A nanobody against a bacterial DUF2835 protein

An aspartate, the last of three in a row, sits in a loop of the target, a bacterial DUF2835 domain-containing protein. It offers a binder both a negative charge and a backbone open to hydrogen bonding, while nearby strands offer more backbone and several hydrophobic side chains.

The target sequence is: MLTMIRFEFGLHISSLEYLPYYRGEVRNVLARCADGRKVQFPATLLQPFVTSAGIRGSFVLTCDDDGKGAQLQRS

The starting binder, a nanobody (VHH), is: QLQLVESGGGLVQAGGSMRLSCAASGFIDNYVMGWHRQAPGKQRELVAKIASAIIVYDDSVKGRFTISRDNTKNTVYLQMNSLKVEDTAVYYCAARRLGYGGVFTYWGQGTQVTVSS

Residues are numbered sequentially along each chain, not by an antibody scheme. Every structure and effect described here is computed rather than measured.

In the starting model, the binder's CDR2 pairs with a target strand, with backbone hydrogen bonds from Ile55 to target Gln40 and from Tyr57 to target Lys38. The binder's CDR3 meets the acidic loop, where its Arg96 forms salt bridges with target Asp65 and Asp66. Each design makes one replacement in the working design, the best sequence so far.

The first design changes Gly101 to Ser in CDR3, where the glycine only grazes target Asp65 and Asp66. Where this replacement is made, the binder's predicted affinity falls steeply, and glycine stays. The complex can no longer be modelled with confidence, so there are no new contacts to read. The loop may need a backbone shape that glycine adopts more easily than serine.

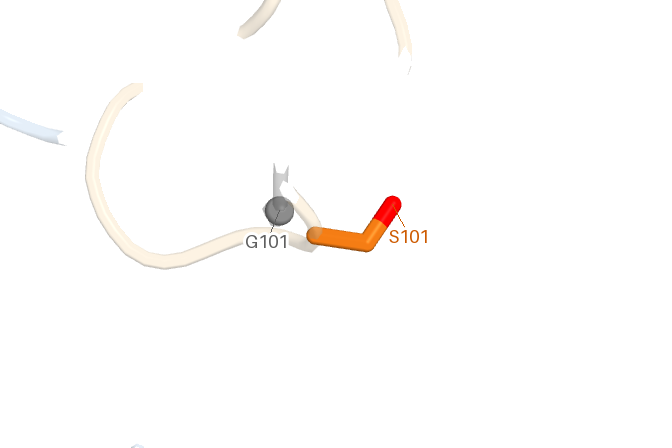
Gly101 to Ser, with the old residue gray and the new one orange; target residues, otherwise blue, are too distant to be drawn. Throughout, dashed lines are the polar contacts of just the one model drawn; the discussion ignores those that don't recur across predictions.

In CDR2, Ala53 to Gly removes a methyl group from a residue that rests on target Pro42. The sequence containing it is predicted to bind about as tightly as before, and the replacement is not kept. Glycine only brushes target Gln40, Phe41 and Pro42, so the lost packing seems to cost little in this sequence.

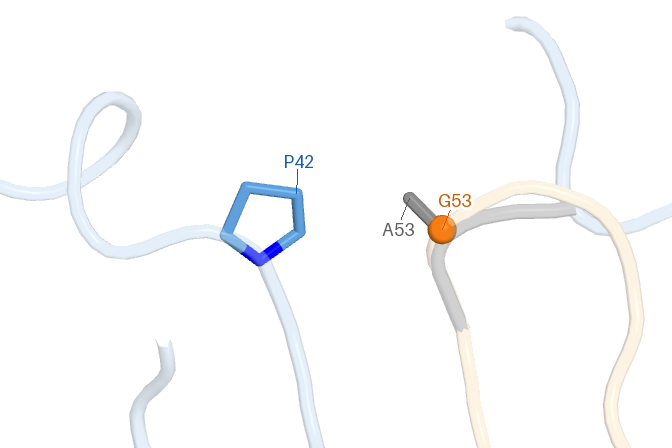
Ala53 to Gly, beside target Pro42.

Leu98 to Arg puts a positive charge in CDR3, where leucine lies against target Asp66. When it is applied, binding is expected to weaken, so leucine remains. The binder has no reliable placement on the target. Arginine might seem suited to an acidic loop, but that loop also carries target Lys68, which may repel it.

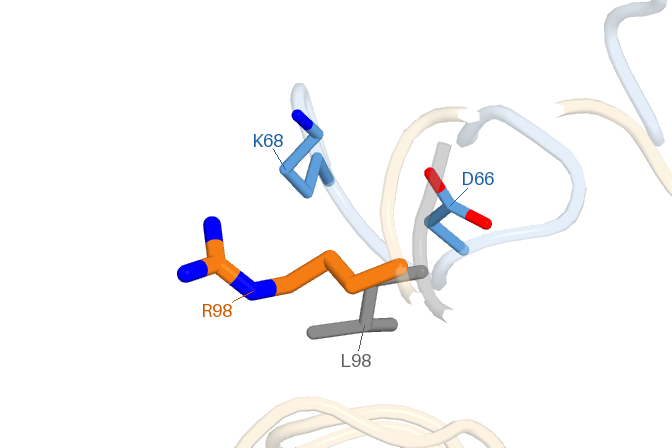
Leu98 to Arg, with target Asp66 and Lys68.

Arg96 to Lys exchanges one positive side chain for another in CDR3. The arginine pairs with target Asp65 and Asp66 and hydrogen bonds to the backbone of Asp65. If this replacement is applied, predicted binding goes down sharply, and arginine is retained. No dependable complex emerges. Arginine's broad guanidinium group can engage several acceptors at once, and the starting sequence may rely on that reach.

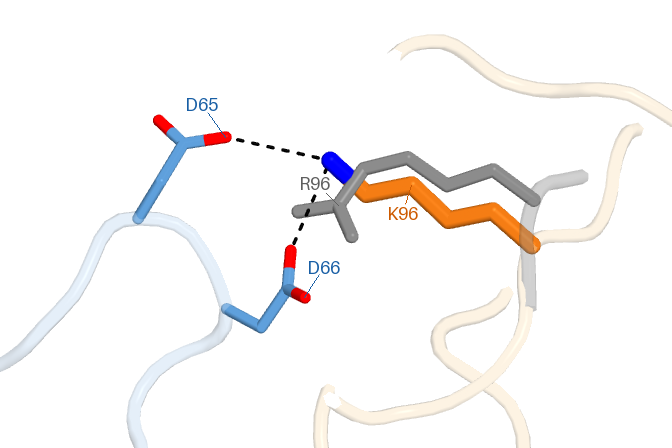
Arg96 to Lys, with target Asp65 and Asp66.

Tyr100 to Asp alters a CDR3 residue that has no lasting contact with the target. Where it is made, predicted affinity climbs, and this sequence becomes the working design. The aspartate makes no lasting contact either, so the contacts do not explain the gain. An indirect effect on the shape of CDR3 is possible.

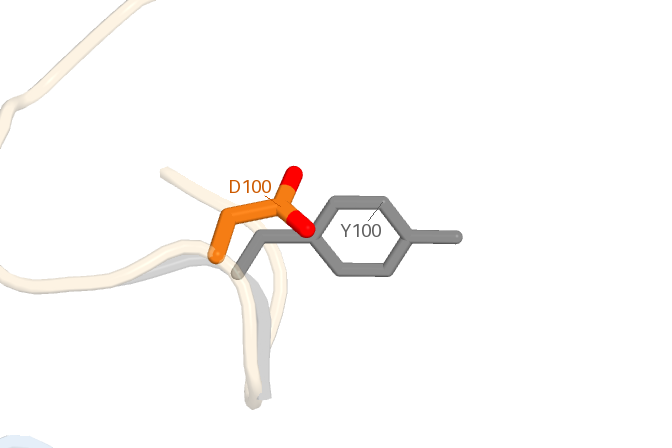
Tyr100 to Asp, with no target residue near enough to draw.

Ala53 to Gly is now made alongside Asp100, again removing the side chain that rests on target Pro42. The sequence containing it is predicted to bind more loosely, and alanine stays. Glycine again only skims target Gln40, Phe41 and Pro42. Relative to the working design, binder Arg96 regains a salt bridge and Gly102 a backbone hydrogen bond, both with target Asp65, but these do not compensate. The small hydrophobic contact apparently matters more in this background.

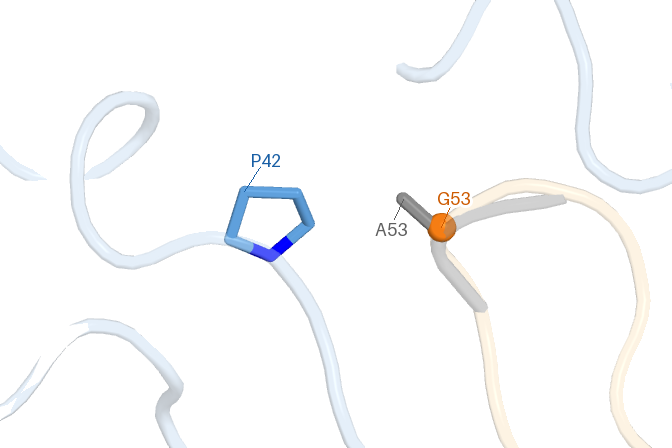
Ala53 to Gly, shown with target Pro42.

Ser52 to Gly removes a CDR2 side chain at the acidic loop, where serine hydrogen bonds to the backbone of target Asp66 and sits against target Gly67. When it is applied, the modelled hold on the target strengthens, and Gly52 joins Asp100 in the working design. Glycine keeps only a faint contact with Asp66. Extra room or backbone freedom may let CDR2 settle in a way that is worth more than the lost hydrogen bond.

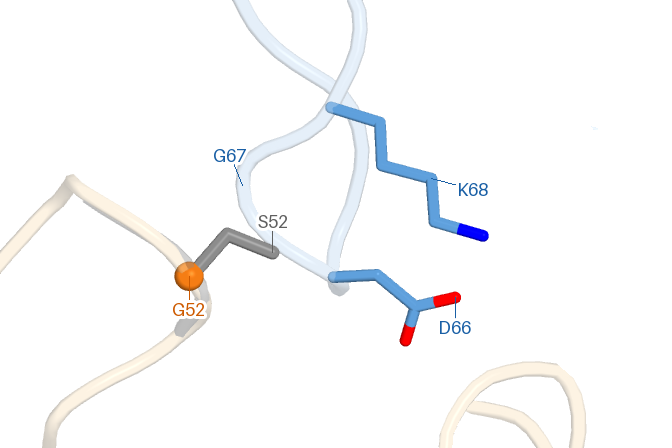
Ser52 to Gly, with target Asp66, Gly67 and Lys68.

Next door in CDR2, Ala51 to Thr enlarges a residue that leans on target Asp66. If it is applied, computed binding goes down a long way, and the working design is unchanged. Threonine still touches Asp66 and even adds a hydrogen bond to its backbone, so the contacts alone do not account for the loss. Threonine branches at its beta carbon, and bulk so close to the main chain may fit poorly here.

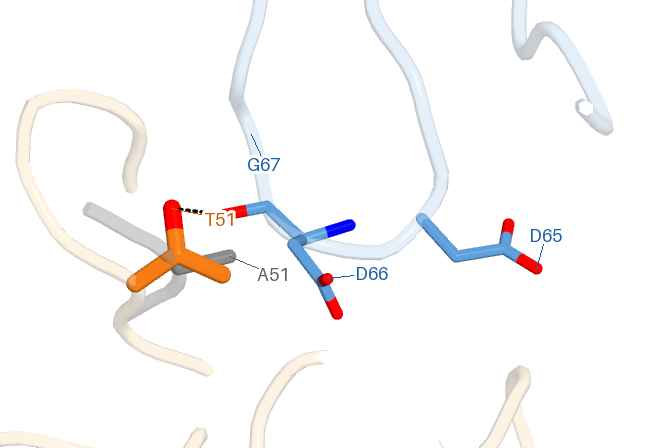
Ala51 to Thr, with target Asp65, Asp66 and Gly67.

Ile55 to Val shortens a CDR2 residue that lies against target Gln40 and pairs with its backbone. Where it is made, predicted affinity is essentially preserved, and isoleucine stays. Valine keeps both the hydrogen bond and the packing. Both residues are beta-branched and favor an extended strand, which probably matters more than one additional carbon.

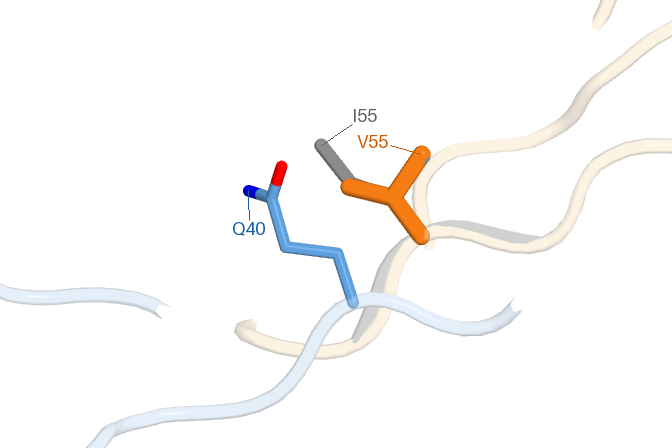
Ile55 to Val, beside target Gln40.

In CDR1, Val32 to His places an imidazole ring where valine lightly touches target Asp65 and Asp66. The sequence containing it is predicted to bind far more loosely and is set aside. Histidine makes the same marginal contacts, which leaves the loss unexplained. Its larger, more polar side chain might disturb the neighboring binder loops.

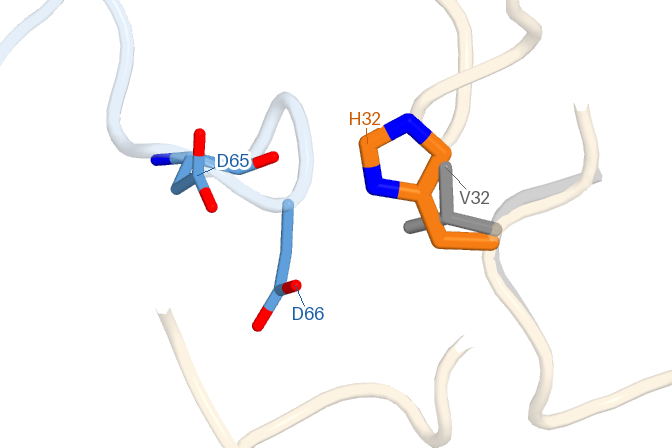
Val32 to His, with target Asp65 and Asp66.

Gly99 to Ser adds a side chain to a CDR3 residue whose backbone hydrogen bonds to target Asp66. When it is applied, binding is expected to weaken greatly, so glycine is kept. Serine preserves the backbone bond and adds another hydrogen bond to Asp66. The cost is not visible in these contacts and may lie in strain on a turn that suits glycine.

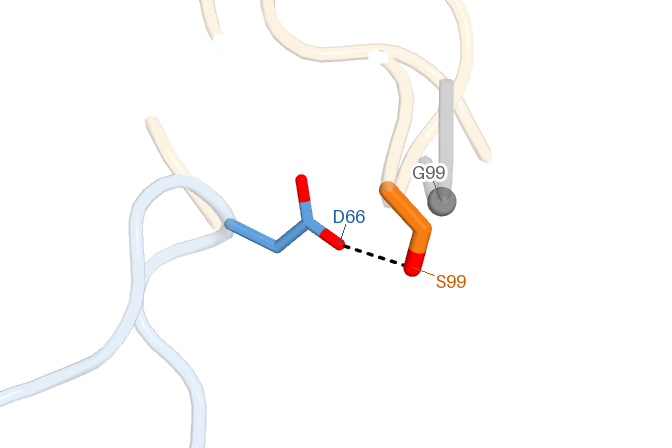
Gly99 to Ser, beside target Asp66.

Ala51 to Met puts a long, flexible side chain in CDR2, where alanine rests on target Asp66. If it is applied, predicted binding goes up, and Met51 is carried forward with Gly52 and Asp100. Methionine keeps the contact with Asp66 and reaches target Ile5 and Gly67, although binder Ile54 gives up its own contact with Gly67. Unlike threonine, methionine is slim near the backbone, which probably lets it pass the loop and reach hydrophobic surface beyond.

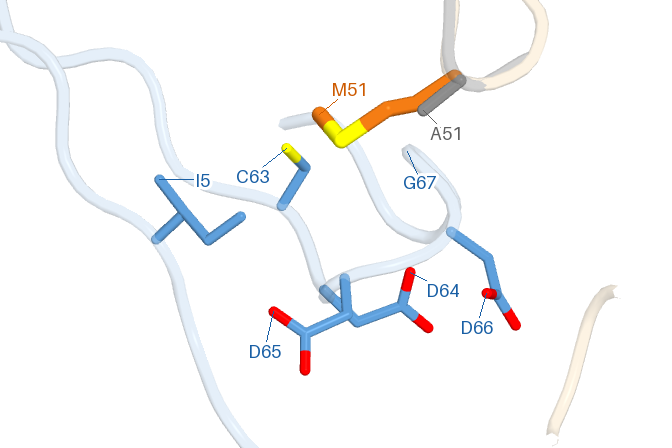
Ala51 to Met, with target Ile5 and the stretch from Cys63 to Gly67.

Val56 to Tyr brings an aromatic ring to the CDR2 position that meets target Phe7. Where it is made, modelled affinity drops heavily, and valine remains. Tyrosine touches both Phe7 and target Arg37, but binder Met51 loses target Gly67 and binder Tyr57 loses target Leu30. The ring seems to act as a wedge, loosening the fit on either side.

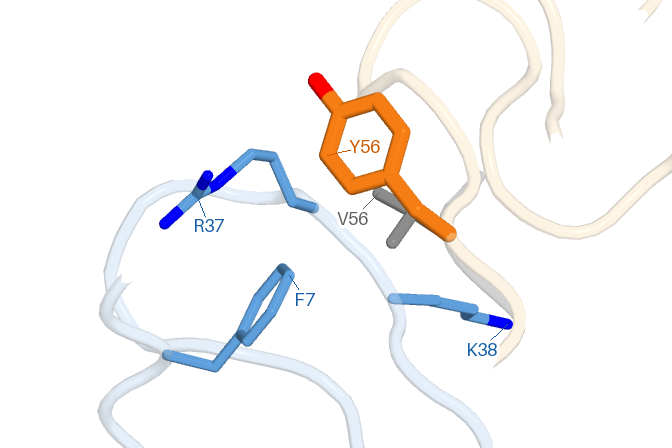
Val56 to Tyr, with target Phe7, Arg37 and Lys38.

Arg96 to Lys is next made in the current working design. Here the arginine forms a salt bridge with target Asp66, lies against target Asp65 and hydrogen bonds to the Asp65 backbone. The sequence containing lysine is predicted to bind with much the same tightness, and arginine stays. Lysine keeps only the salt bridge, while the backbone of binder Gly102 gains a hydrogen bond to Asp65. The replacements adopted since the start may have made the interface less dependent on arginine's reach.

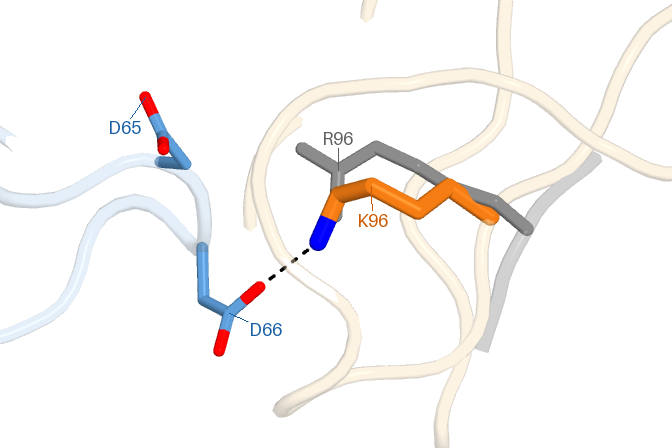
Arg96 to Lys, shown with target Asp65 and Asp66.

Ile55 to Arg introduces a charge where the binder's isoleucine contacts target Gln40 through both backbone and side chain. When it is applied, the predicted grip on the target weakens, and the replacement is dropped. Arginine makes the same contacts, so they give no explanation. It may support the paired strand less well than the beta-branched isoleucine and valine do.

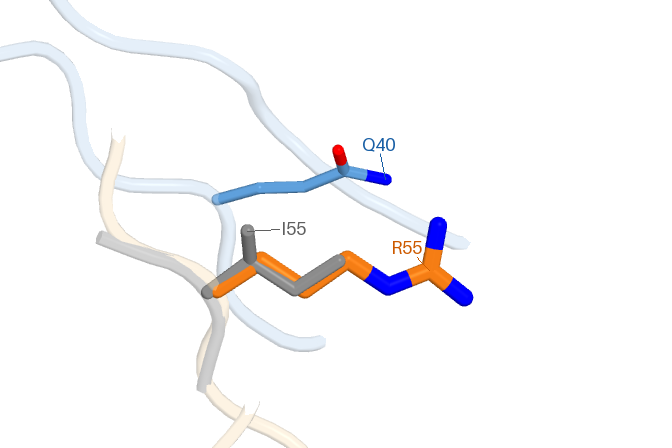
Ile55 to Arg, beside target Gln40.

Thr105 to Arg changes a CDR3 residue with no persistent target contact. If it is applied, computed binding stays roughly flat, and threonine is retained. Arginine also finds no regular partner, presumably because it lies too far from the acidic loop for its charge to count.

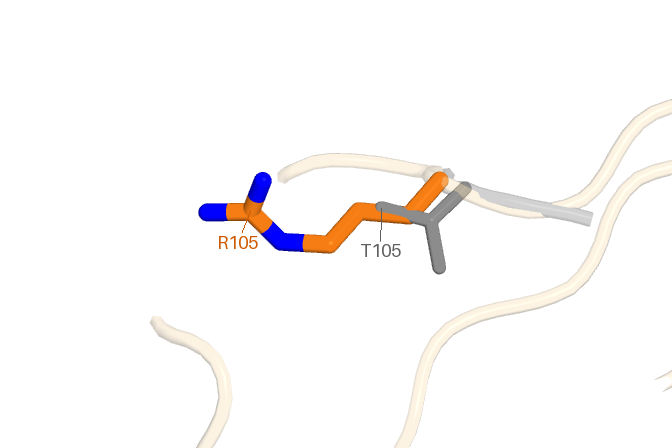
Thr105 to Arg, with no target residue close enough to show.

Leu98 to Asp puts a negative charge where the binder's leucine rests on target Asp66. Where it is made, predicted affinity holds about level, and leucine stays. The new aspartate still lies against Asp66, bringing like charges together, but it also forms a salt bridge with target Lys68. The attraction and repulsion may roughly cancel.

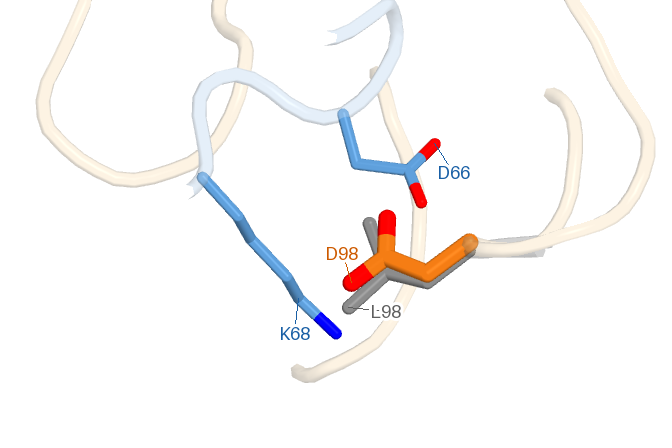
Leu98 to Asp, with target Asp66 and Lys68.

Leu98 to Tyr exchanges the same leucine, beside target Asp66, for an aromatic residue. The sequence containing it is expected to bind about as tightly as the working design and is not adopted. Tyrosine also rests on Asp66, and binder Ile54 recovers its contact with target Gly67. The position appears open enough to accept quite different shapes without rewarding them.

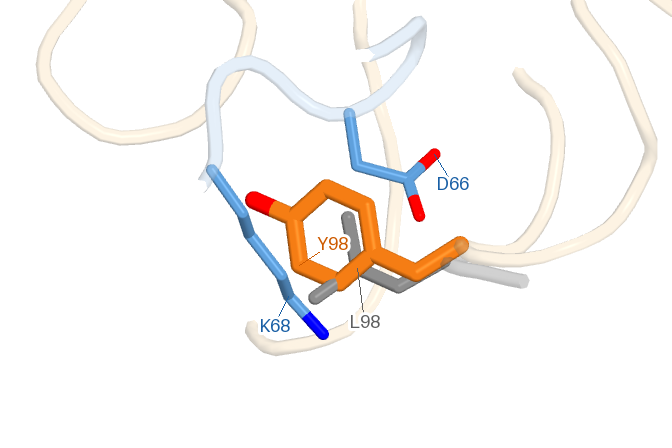
Leu98 to Tyr, with target Asp66 and Lys68.

Gly52 to Tyr places a large side chain in CDR2, where glycine only grazes target Asp66. When it is applied, binding is predicted to weaken, and glycine remains. Tyrosine pairs its backbone with that of Asp66 and lies against target Gly67 and Lys68, while binder Ile54 again reaches Gly67. As with serine, added contacts accompany a poorer result, which suggests that glycine's flexibility or small size is what counts here.

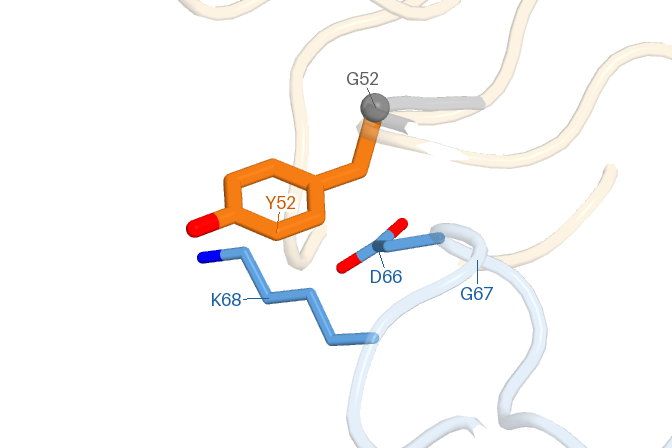
Gly52 to Tyr, with target Asp66, Gly67 and Lys68.

The best design overall carries Ala51 to Met, Ser52 to Gly and Tyr100 to Asp. It is predicted to bind far better than the starting nanobody, and its interface is modelled with confidence.

Its sequence is: QLQLVESGGGLVQAGGSMRLSCAASGFIDNYVMGWHRQAPGKQRELVAKIMGAIIVYDDSVKGRFTISRDNTKNTVYLQMNSLKVEDTAVYYCAARRLGDGGVFTYWGQGTQVTVSS

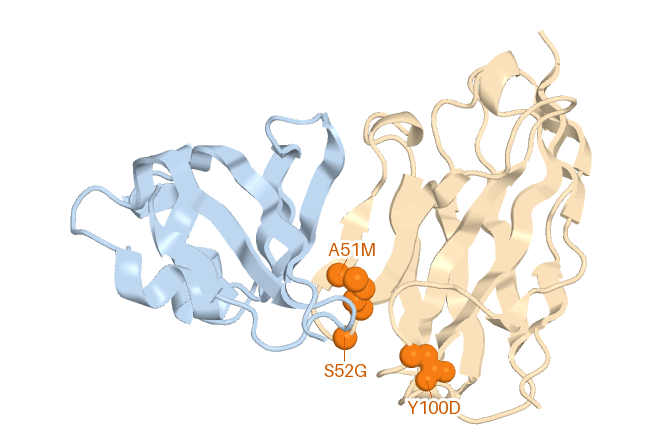
The whole final complex, with the target pale blue, the binder pale orange and the side chains that differ from the start as orange spheres.

The predictions favor a binder that holds the target's strand and acidic loop together. Along the strand, binder Ile55 and Tyr57 pair with the backbones of target Gln40 and Lys38, and position 55 does better with isoleucine or valine than with arginine. Hydrophobic contacts surround this pairing: binder Ala53 on target Pro42, Ile54 on target Phe41, Val56 on target Phe7 and Tyr57 on target Leu30. Binder position 53 is best left with its methyl group and position 56 with its compact valine. At position 51, the long, unbranched methionine that reaches target Ile5 is preferred.

At the acidic loop, the predictions favor a positive residue at binder position 96 to pair with target Asp66. Arginine is the safer choice, since lysine matches it only in the improved sequence. Binder positions 52, 99 and 101 do best as glycine, and position 100 does better as aspartate than as tyrosine, despite having no regular target partner. Position 98 accepts leucine, tyrosine or aspartate, whereas arginine there is unfavorable in the starting sequence.

The models disfavor threonine at binder position 51, histidine at 32, tyrosine at 56 and the side chains tried in place of those three glycines. Several of these add a hydrogen bond or a packing contact and still lower predicted affinity, so a new contact with this target seems to help only when the binder's loops can accommodate it.